Mutants of a minibinder for an HTH arsR-type domain-containing protein

The target is an HTH arsR-type domain-containing protein, shown here as: MLIDILISKVRVKIFELFLGLPGQSYHVREIVRRVGEEINAVRRELARLEKTGFVQSEWRANRRYYSVKRDFIFLPEFLSMINKNIGLGGAIIKNRAKLGKISFAMLSGSFVKGKPYNQNDIDLFVVGTIVLPELSSIIKEEEARRNREINFTPMTDEEFNFRKNRRDPFVLNILSKPRVMLIGEEEELVKL
The binder is a 64-residue minibinder, and its starting sequence is: MDKLQKMAEKVNNNTFTEEELEEFEKDIKEVIENIDSEEDEQIALYYEGVYFIARLILEERKKQ

Here is the predicted structure of the unmutated complex.
């Protein structure tokens, strides 16, 4: 299907790589292996994409690494579309009725800014009366797909409001970071 | 341009049809053929990304 359009075949494969797991960084030879195209074609396309601001590169130990540029003008829209419709976020929205009375659900961490995985970052924050076995099942499927842990934090409405009103450092840290809202309004989430 | 933006909104909201996506592909090809500036290249890149994401959403719909 994508091969039959006038869009660059190499560019499509690079989109698949970087938007499928945003926050990953790859050196050029790894990109070539994963994309499965000729190295000079990959290098030319990476140079074009860097010029547009979609990817950036840096040198580490004599290797050039590429990643999605965190401030790419369209990155928030791409990640919002992906997170709301595909994978963990899509599954939460689709199965909302089974998950309990959720006031807020948001993705953060490596899901939202193309940042590398950090085990200290919260990936999923959920406020409400939650059917934890159902939510855990969805999370485990995504952990298997990504082959890594997803850091999630559930909280009741009462605990969230109490800690937020106290300016609890844990809650303030969550609220200070970029996010994609899955359930609930951002204005209500961050309001004191 | 207005037509393309409306399709991007439908992709974001998961309300587009397969027929609308086929027409969107044709519209994107026209944008690519008429690139005349760096701004045009960025706009083309945006809609190429939206098209790719829409294809992923269709694949997800088929699992249901």
């Amino acid at each position: 299907m994508l091969i039959d359009i006038l869009i660059s075949k190499v560019r499509v494969k690079i989109f698949e790589l970087f938007l499928g797991l945003p926050g990953q960084s790859y050196h050029v030879r790894e990109i070539v292996r994963r994309v499965g195209e000729e190295i000079n074609a990959v290098r030319r396309e990476l140079a074009r994409l860097e010029k547009t601001g979609f990817v950036q590169s840096e040198w580490r130990a004599n290797r050039r690494y590429y990643s999605v540029k965190r401030d790419f003008i369209f990155l928030p829209e791409f990640l919002s579309m992906i997170n709301k419709n595909i994978g963990l976020g899509g599954a939460i929205i689709k199965n909302r009725a089974k998950l309990g009375k959720i006031s807020f659900a948001m993705l953060s961490g490596s899901f939202v800014k193309g940042k590398p995985y950090n085990q200290n970052d919260i990936d999923l924050f959920v406020v409400g009366t939650i059917v934890l076995p159902e939510l855990s099942s969805i999370i485990k499927e995504e952990e298997a797909r990504r082959n890594r842990e997803i850091n999630f934090t559930p909280m009741t409405d009462e605990e969230f409001n109490f800690r937020k009103n106290r300016r609890d450092p844990f809650v303030l840290n969550i609220l200070s970071k970029p996010r994609v809202m899955l359930i609930g309004e951002e204005e209500e989430l961050v309001k004191l | 341009m207005d037509k393309l933006q409306k399709m991007a909104e439908k992709v974001n909201n998961n309300t587009f049809t397969e027929e609308e996506l086929e027409e969107f592909e044709k519209d994107i090809k026209e944008v690519i053929e008429n690139i005349d500036s760096e701004e045009d290249e960025q706009i083309a890149l945006y809609y190429e990304g939206v098209y790719f994401i829409a294809r992923l959403i269709l694949e997800e719909r088929k699992k249901q």
Nothing here is measured: the structures are computed models, and every verdict on binding comes from a computed estimate of the interface.

1. The starting design is the first incumbent. What verdict would you give Leu45Val, Gly49Ala and Val50Leu, made together, for binding the target?
Prediction: Unfavourable; binding goes down. All three sit on the binder's helix 3. Leu45 packs against target Phe15, Thr52, Phe54 and Phe72; Val45 loses Phe72 and picks up Leu49. Ala49 and Leu50 actually gain contacts, with Phe78 among them. Elsewhere, binder Tyr46 loses its hydrogen bond to target Glu77. A smaller side chain at 45 may fill the aromatic pocket less well, but the mutant doesn't separate the three changes.

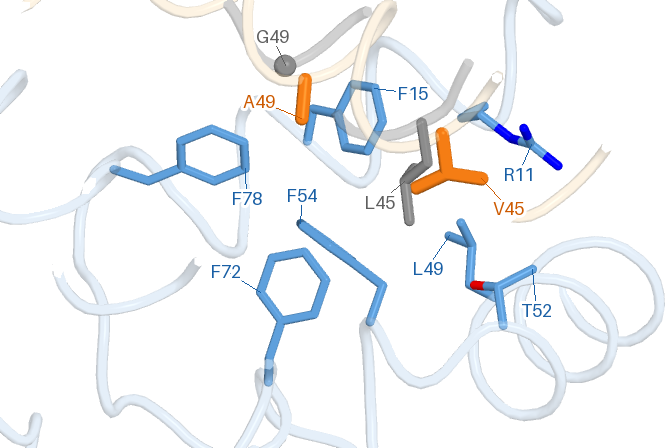
Leu45Val and Gly49Ala, with the old side chains in gray, the new ones in orange and target residues including Phe15, Phe54, Phe72 and Phe78 in blue. The close-ups each come from a single predicted structure, whose polar contacts are dashed; the discussion ignores those that don't recur across predictions.

2. Does combining Ala8Val, Tyr46Leu and Glu48Arg improve binding to the target?
Prediction: No, it makes binding much worse. In the incumbent, Ala8 on helix 1 only grazes target Met81. On helix 3, Tyr46 packs on Phe74, Glu77 and Phe78 and hydrogen-bonds to Glu77, while Glu48 forms a salt bridge with target Arg11. The mutant gives no reliable pose, so its new contacts can't be read. One likely problem is that Arg48 puts positive charge near the positive Arg11.

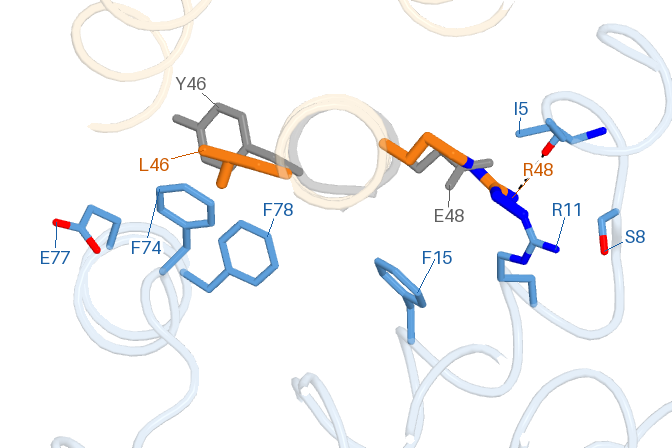
Tyr46Leu and Glu48Arg, drawn with target residues including Arg11, Phe74, Glu77 and Phe78.

3. Is Asn14His harmful or helpful to the complex with the target?
Prediction: Harmful, and by a large margin. Residue 14 lies in the loop after the binder's helix 1, where Asn14 lightly touches target Asn85. His14 packs on Asn85 more fully, yet the neighbouring Asn12 loses its backbone hydrogen bond to that same residue. The bulkier ring may disturb this small polar contact, though that alone hardly accounts for so large a drop.

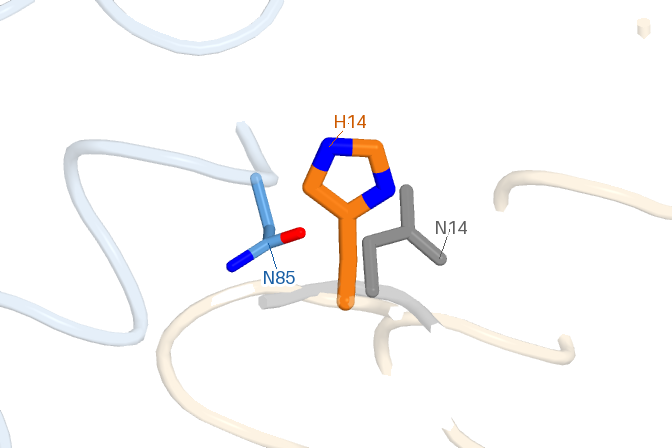
Asn14His beside target Asn85.

4. What verdict would you give Asn12Glu, Lys29Glu and Leu45Val together?
Prediction: Neutral; binding is flat. On helix 1, Glu12 keeps the packing on target Met81 and the backbone hydrogen bond to Asn85, and adds a hydrogen bond to Ser80 and a salt bridge with Lys84. On helix 2, Glu29 packs on Ile3 and Leu6, where Lys29 only brushes Leu6. Val45 keeps all of Leu45's contacts and adds Leu49. On paper the interface grows, and the contacts don't explain why binding fails to follow. The incumbent stays.

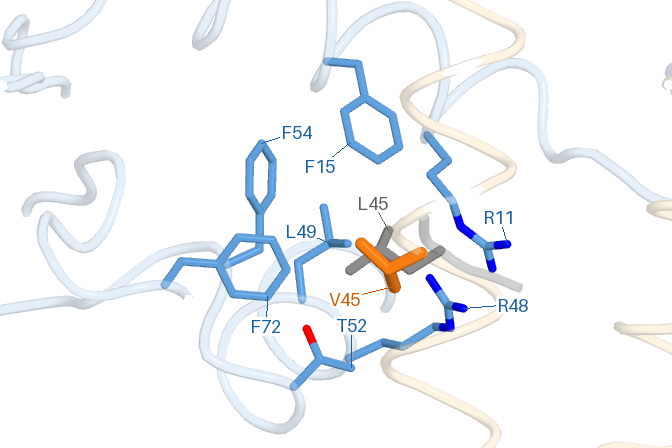
Leu45Val, drawn with target residues including Phe15, Leu49, Thr52, Phe54 and Phe72.

5. Does the pair Gln5Tyr and Glu38Asp improve binding to the target?
Prediction: Yes. Position 5, on helix 1, has no steady target contact before or after. Position 38, on helix 3, has none as Glu, but Asp38 forms a salt bridge with target Lys51. Binder Leu45 and Glu48 also come to pack on Arg11. The new charge pairing is a plausible reason, though the two changes arrive together. Both carry forward, and this mutant becomes the incumbent.

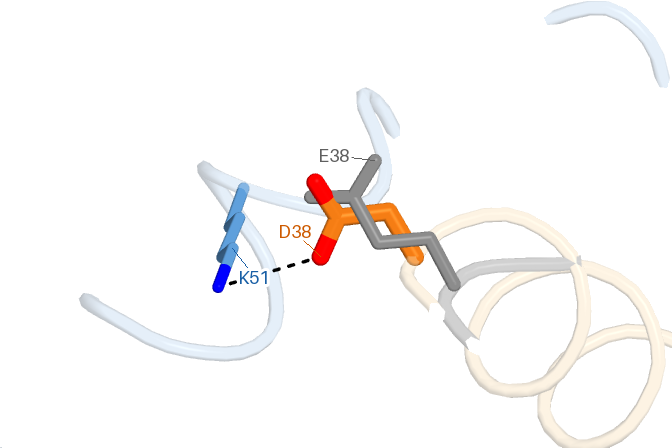
Glu38Asp beside target Lys51.

6. Now reverse half of that pair. Is Asp38Glu harmful or helpful to the complex with the target?
Prediction: Harmful. Glu38 carries the same negative charge but loses the salt bridge with target Lys51, and Leu45 and Glu48 both lose their packing on Arg11. Since only this residue changes, the result supports Asp38 itself as useful. The inference is that side-chain length matters here as well as charge. Asp38 stays.

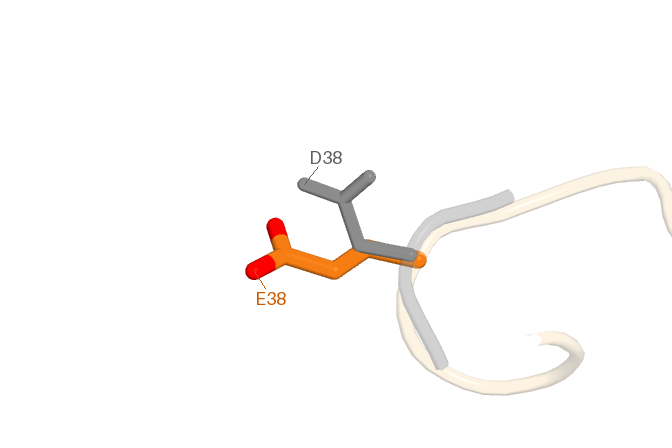
Asp38Glu, with the old binder laid onto the new pose; no target residue is close enough to be drawn.

7. What verdict would you give Val11Ser with Phe52Gln?
Prediction: Strongly unfavourable; binding goes down a long way. Ser11, on helix 1, keeps Val11's packing on target Met81 and its backbone hydrogen bond to Asn85. On helix 3, Phe52 packs on Val12, Phe15, Glu16 and Leu19; Gln52 keeps only Val12, adding a side-chain hydrogen bond to the backbone of Leu6. The pose shifts, and the Asp38 salt bridge disappears. A polar side chain probably suits this greasy patch poorly, but the pair isn't separated.

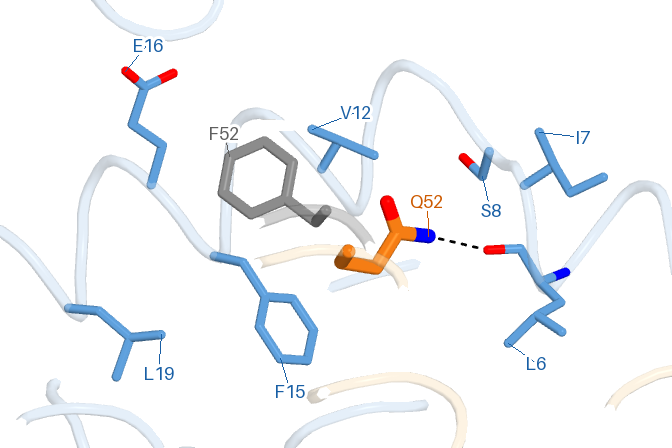
Phe52Gln, drawn with target residues including Leu6, Val12, Phe15, Glu16 and Leu19.

8. Does Arg55Asn improve binding to the target?
Prediction: Yes. Arg55, on helix 3, packs on target Met1. Asn55 packs on Ile3 instead, and binder Phe52 now reaches Ile3 too. Arg55 has no acidic partner among its contacts, so swapping it for a smaller, uncharged residue may cost little and let the neighbouring side chains settle closer. Asn55 joins Tyr5 and Asp38 in the incumbent.

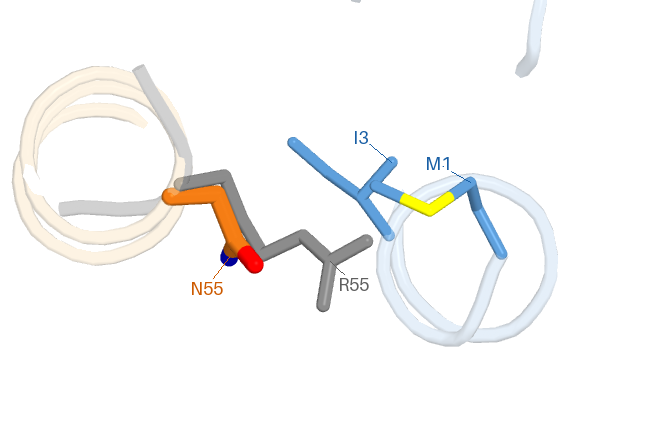
Arg55Asn, drawn with target Met1 and Ile3.

9. Is Gln42Lys harmful or helpful to the complex with the target?
Prediction: Neither; roughly neutral. From helix 3, the side chain of Gln42 hydrogen-bonds to the backbone of target Thr52. Lys42 gives up that bond and packs on Thr52 instead. One contact seems to stand in for the other, and the incumbent keeps Gln42.

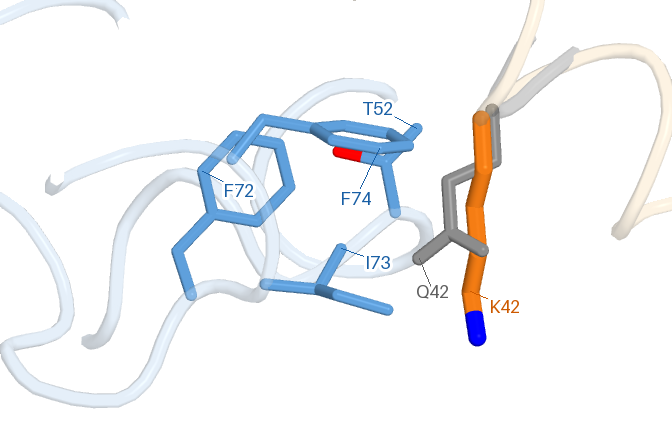
Gln42Lys, drawn with target Thr52, Phe72, Ile73 and Phe74.

10. What verdict would you give Leu45Gln, Tyr51Asn and Phe52Trp, all on helix 3?
Prediction: Strongly unfavourable; binding falls far. Gln45 hydrogen-bonds to target Thr52 but loses Arg11, Phe15, Phe54 and Phe72. Asn51 trades Tyr51's packing on Ile3 and Leu6 for Ile7. Trp52 keeps most of Phe52's contacts, losing Ile3 and gaining Ile82. Putting polar groups where greasy ones pack is a likely cost, though no single change can be blamed.

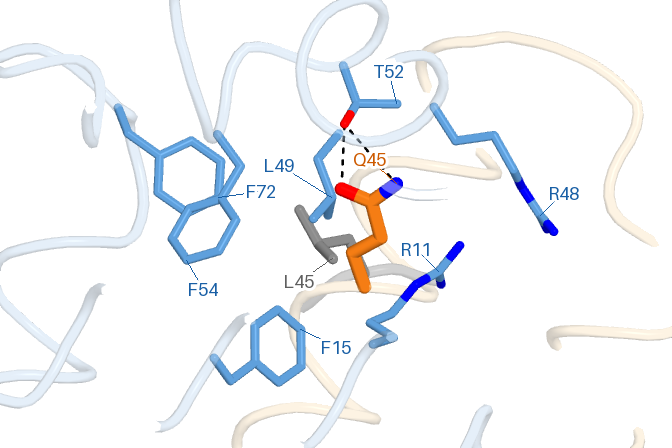
Leu45Gln, drawn with target residues including Phe15, Thr52, Phe54 and Phe72.

11. Does Tyr51Leu, on its own, improve binding to the target?
Prediction: No, it's roughly neutral. Tyr51 packs on target Ile3 and Leu6; Leu51 keeps both and adds Ile7. Both side chains can offer a greasy surface to these residues, which may be why the swap hardly matters. Tyr51 stays in the incumbent.

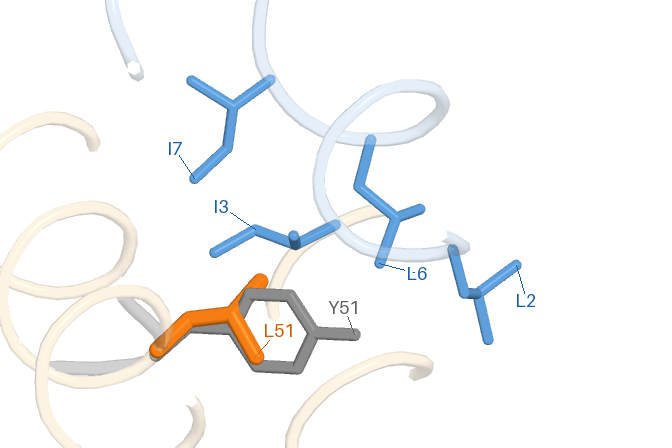
Tyr51Leu, drawn with target Leu2, Ile3, Leu6 and Ile7.

12. Is Glu48Trp harmful or helpful to the complex with the target?
Prediction: Harmful. Glu48 packs on target Ile7 and Phe15 and forms a salt bridge with Arg11. Trp48 touches more residues, packing on Ile7, Arg11, Val12 and Phe15, but the salt bridge is gone. Nearby, binder Glu25, Leu45 and Phe52 each lose a contact. Extra surface apparently doesn't repay the lost charge pairing.

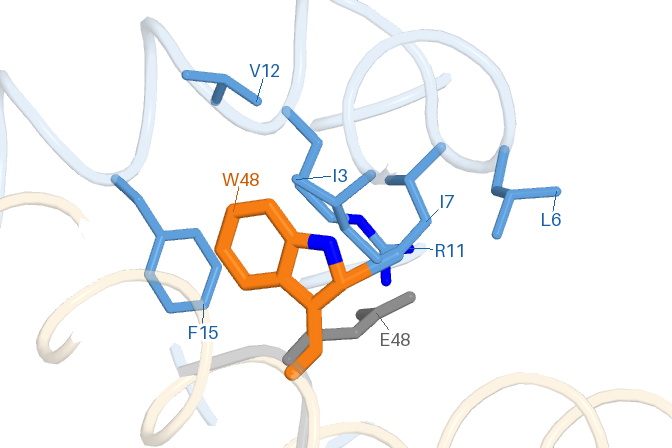
Glu48Trp, drawn with target residues including Ile7, Arg11, Val12 and Phe15.

13. What verdict would you give Leu4Phe, Ala8Met and Leu45Met together?
Prediction: Favourable; binding goes up. On helix 1, Leu4 has no steady contact, while Phe4 packs on target Phe74. Ala8 barely meets Met81, while Met8 packs on Phe74, Glu77 and Met81. On helix 3, Met45 gives up Arg11 and Phe15 but keeps Thr52, Phe54 and Phe72. Tyr5 now reaches Phe74 as well. More greasy surface around Phe74 is a reasonable explanation, with credit shared among the three. All three enter the incumbent.

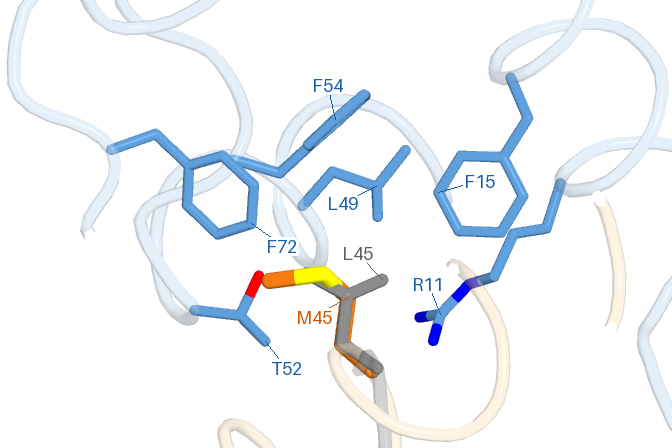
Leu45Met, drawn with target residues including Arg11, Phe15, Thr52, Phe54 and Phe72.

14. Does Glu25Leu with Glu59Leu improve binding to the target?
Prediction: No, it makes binding worse. Glu25, on helix 2, packs on target Leu2 and Leu6; Leu25 has no steady contact. Glu59, on helix 3, barely meets Met1, and Leu59 doesn't hold on either. Binder Phe4, Tyr5 and Met8 all lose Phe74, despite new hydrogen bonds from Asn12 and Asn14 to the backbone of Lys84 or its side of the site. Why greasier residues should lose greasy neighbours isn't clear from the contacts.

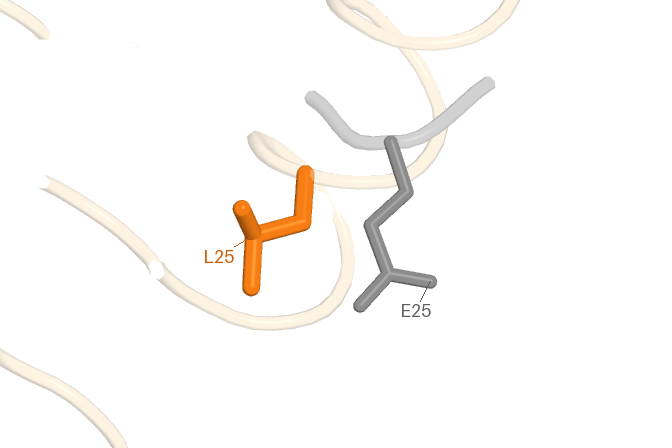
Glu25Leu, with the old binder laid onto the new pose; no target residue is close enough to be drawn.

15. Is Asn13His with Ile53Pro harmful or helpful to the complex with the target?
Prediction: Harmful, and severely so. Asn13, on helix 1, only grazes target Lys84. Ile53, on helix 3, packs on Leu19, Phe78, Met81 and Ile82. The mutant yields no trustworthy pose, so there are no new contacts to compare. Proline tends to disrupt helices, which makes Ile53Pro the likelier culprit, though the pair isn't split.

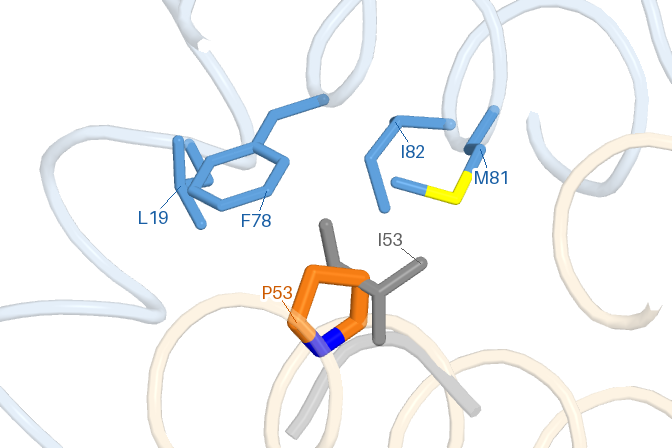
Ile53Pro, drawn with target Leu19, Phe78, Met81 and Ile82.

16. What verdict would you give Asp38Glu with Met45Arg?
Prediction: Strongly unfavourable; binding drops a long way. Glu38 again loses target Lys51, as it does alone in an earlier incumbent. Arg45 keeps Thr52 but loses Phe54 and Phe72, and Gln42 lets go of Thr52. A charged side chain probably fits poorly beside those two aromatics, but the shares of the two changes remain unsettled.

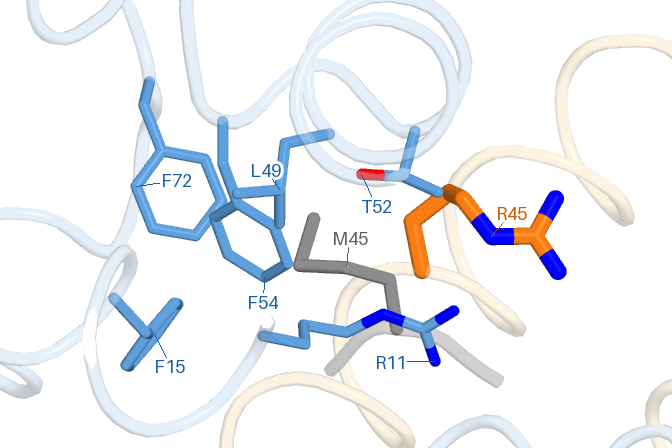
Met45Arg, drawn with target residues including Thr52, Phe54 and Phe72.

17. Does Met8Gln improve binding to the target?
Prediction: No, it makes binding worse. Gln8 still packs on target Glu77 and Met81 but loses Phe74, and Tyr5 loses Phe74 too. Met45 gains Phe15 and Phe78, which doesn't make up the difference. The likely reason is that a polar side chain suits Phe74 less well than Met8 does.

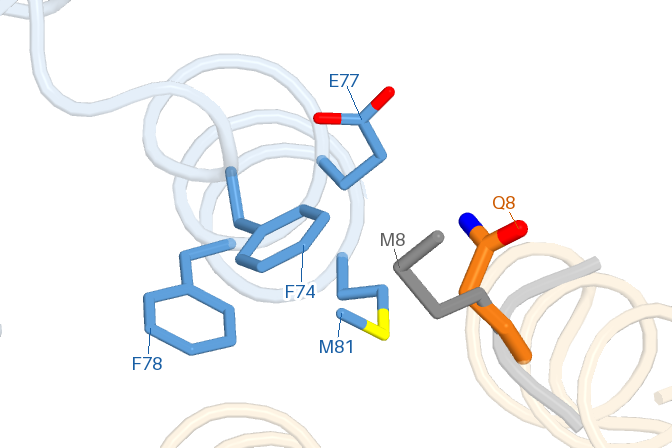
Met8Gln, drawn with target Phe74, Glu77, Phe78 and Met81.

18. Is Gln42Ser harmful or helpful to the complex with the target?
Prediction: Neither; roughly neutral. Ser42 still packs on target Thr52 but loses the side-chain hydrogen bond to its backbone, while Met45 gains Phe15. That bond seems to be worth little here, and the incumbent keeps Gln42.

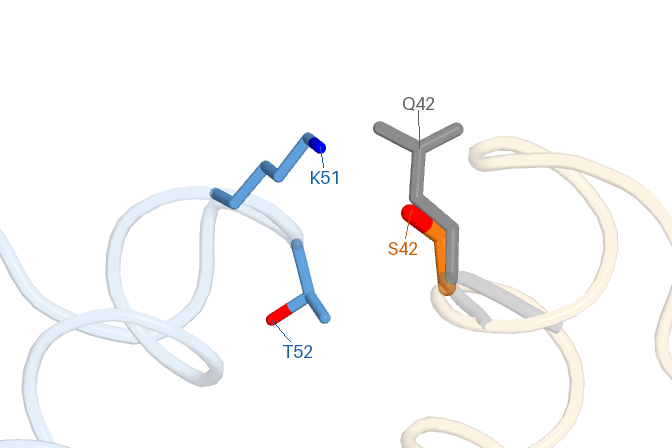
Gln42Ser, drawn with target Lys51 and Thr52.

The overall best is therefore the incumbent from mutant 13, carrying Leu4Phe, Gln5Tyr, Ala8Met, Glu38Asp, Leu45Met and Arg55Asn. It is predicted to bind far better than the start, with a confidently modelled interface: MDKFYKMMEKVNNNTFTEEELEEFEKDIKEVIENIDSDEDEQIAMYYEGVYFIANLILEERKKQ

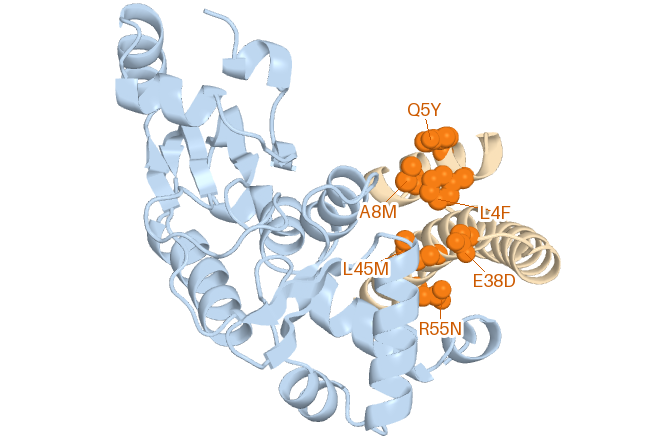
The whole final complex, with the target in pale blue, the binder in pale orange and the side chains that differ from the start as orange spheres.

So what does this target want from a binder? The predictions favor a greasy helix 3 with acids at its edges. Position 52 does best as Phe against target Phe15 and Leu19, and position 45 as Met or Leu near Phe54 and Phe72; polar or charged replacements appear only in mutants that fall far, always alongside other changes. Position 53 favors Ile, with proline best avoided. Position 51 accepts Tyr or Leu. Charge has to be placed precisely: Asp rather than Glu at 38 for Lys51, and Glu at 48 for Arg11, where Trp costs binding. Asn is favored over Arg at 55. On helix 1, Met8 is favored over Gln beside Phe74, with Phe4 and Tyr5 as probable helpers that are never tested alone. Asn14 is best left as it is, while position 42 is forgiving. Above all, a longer list of contacts doesn't guarantee better predicted binding.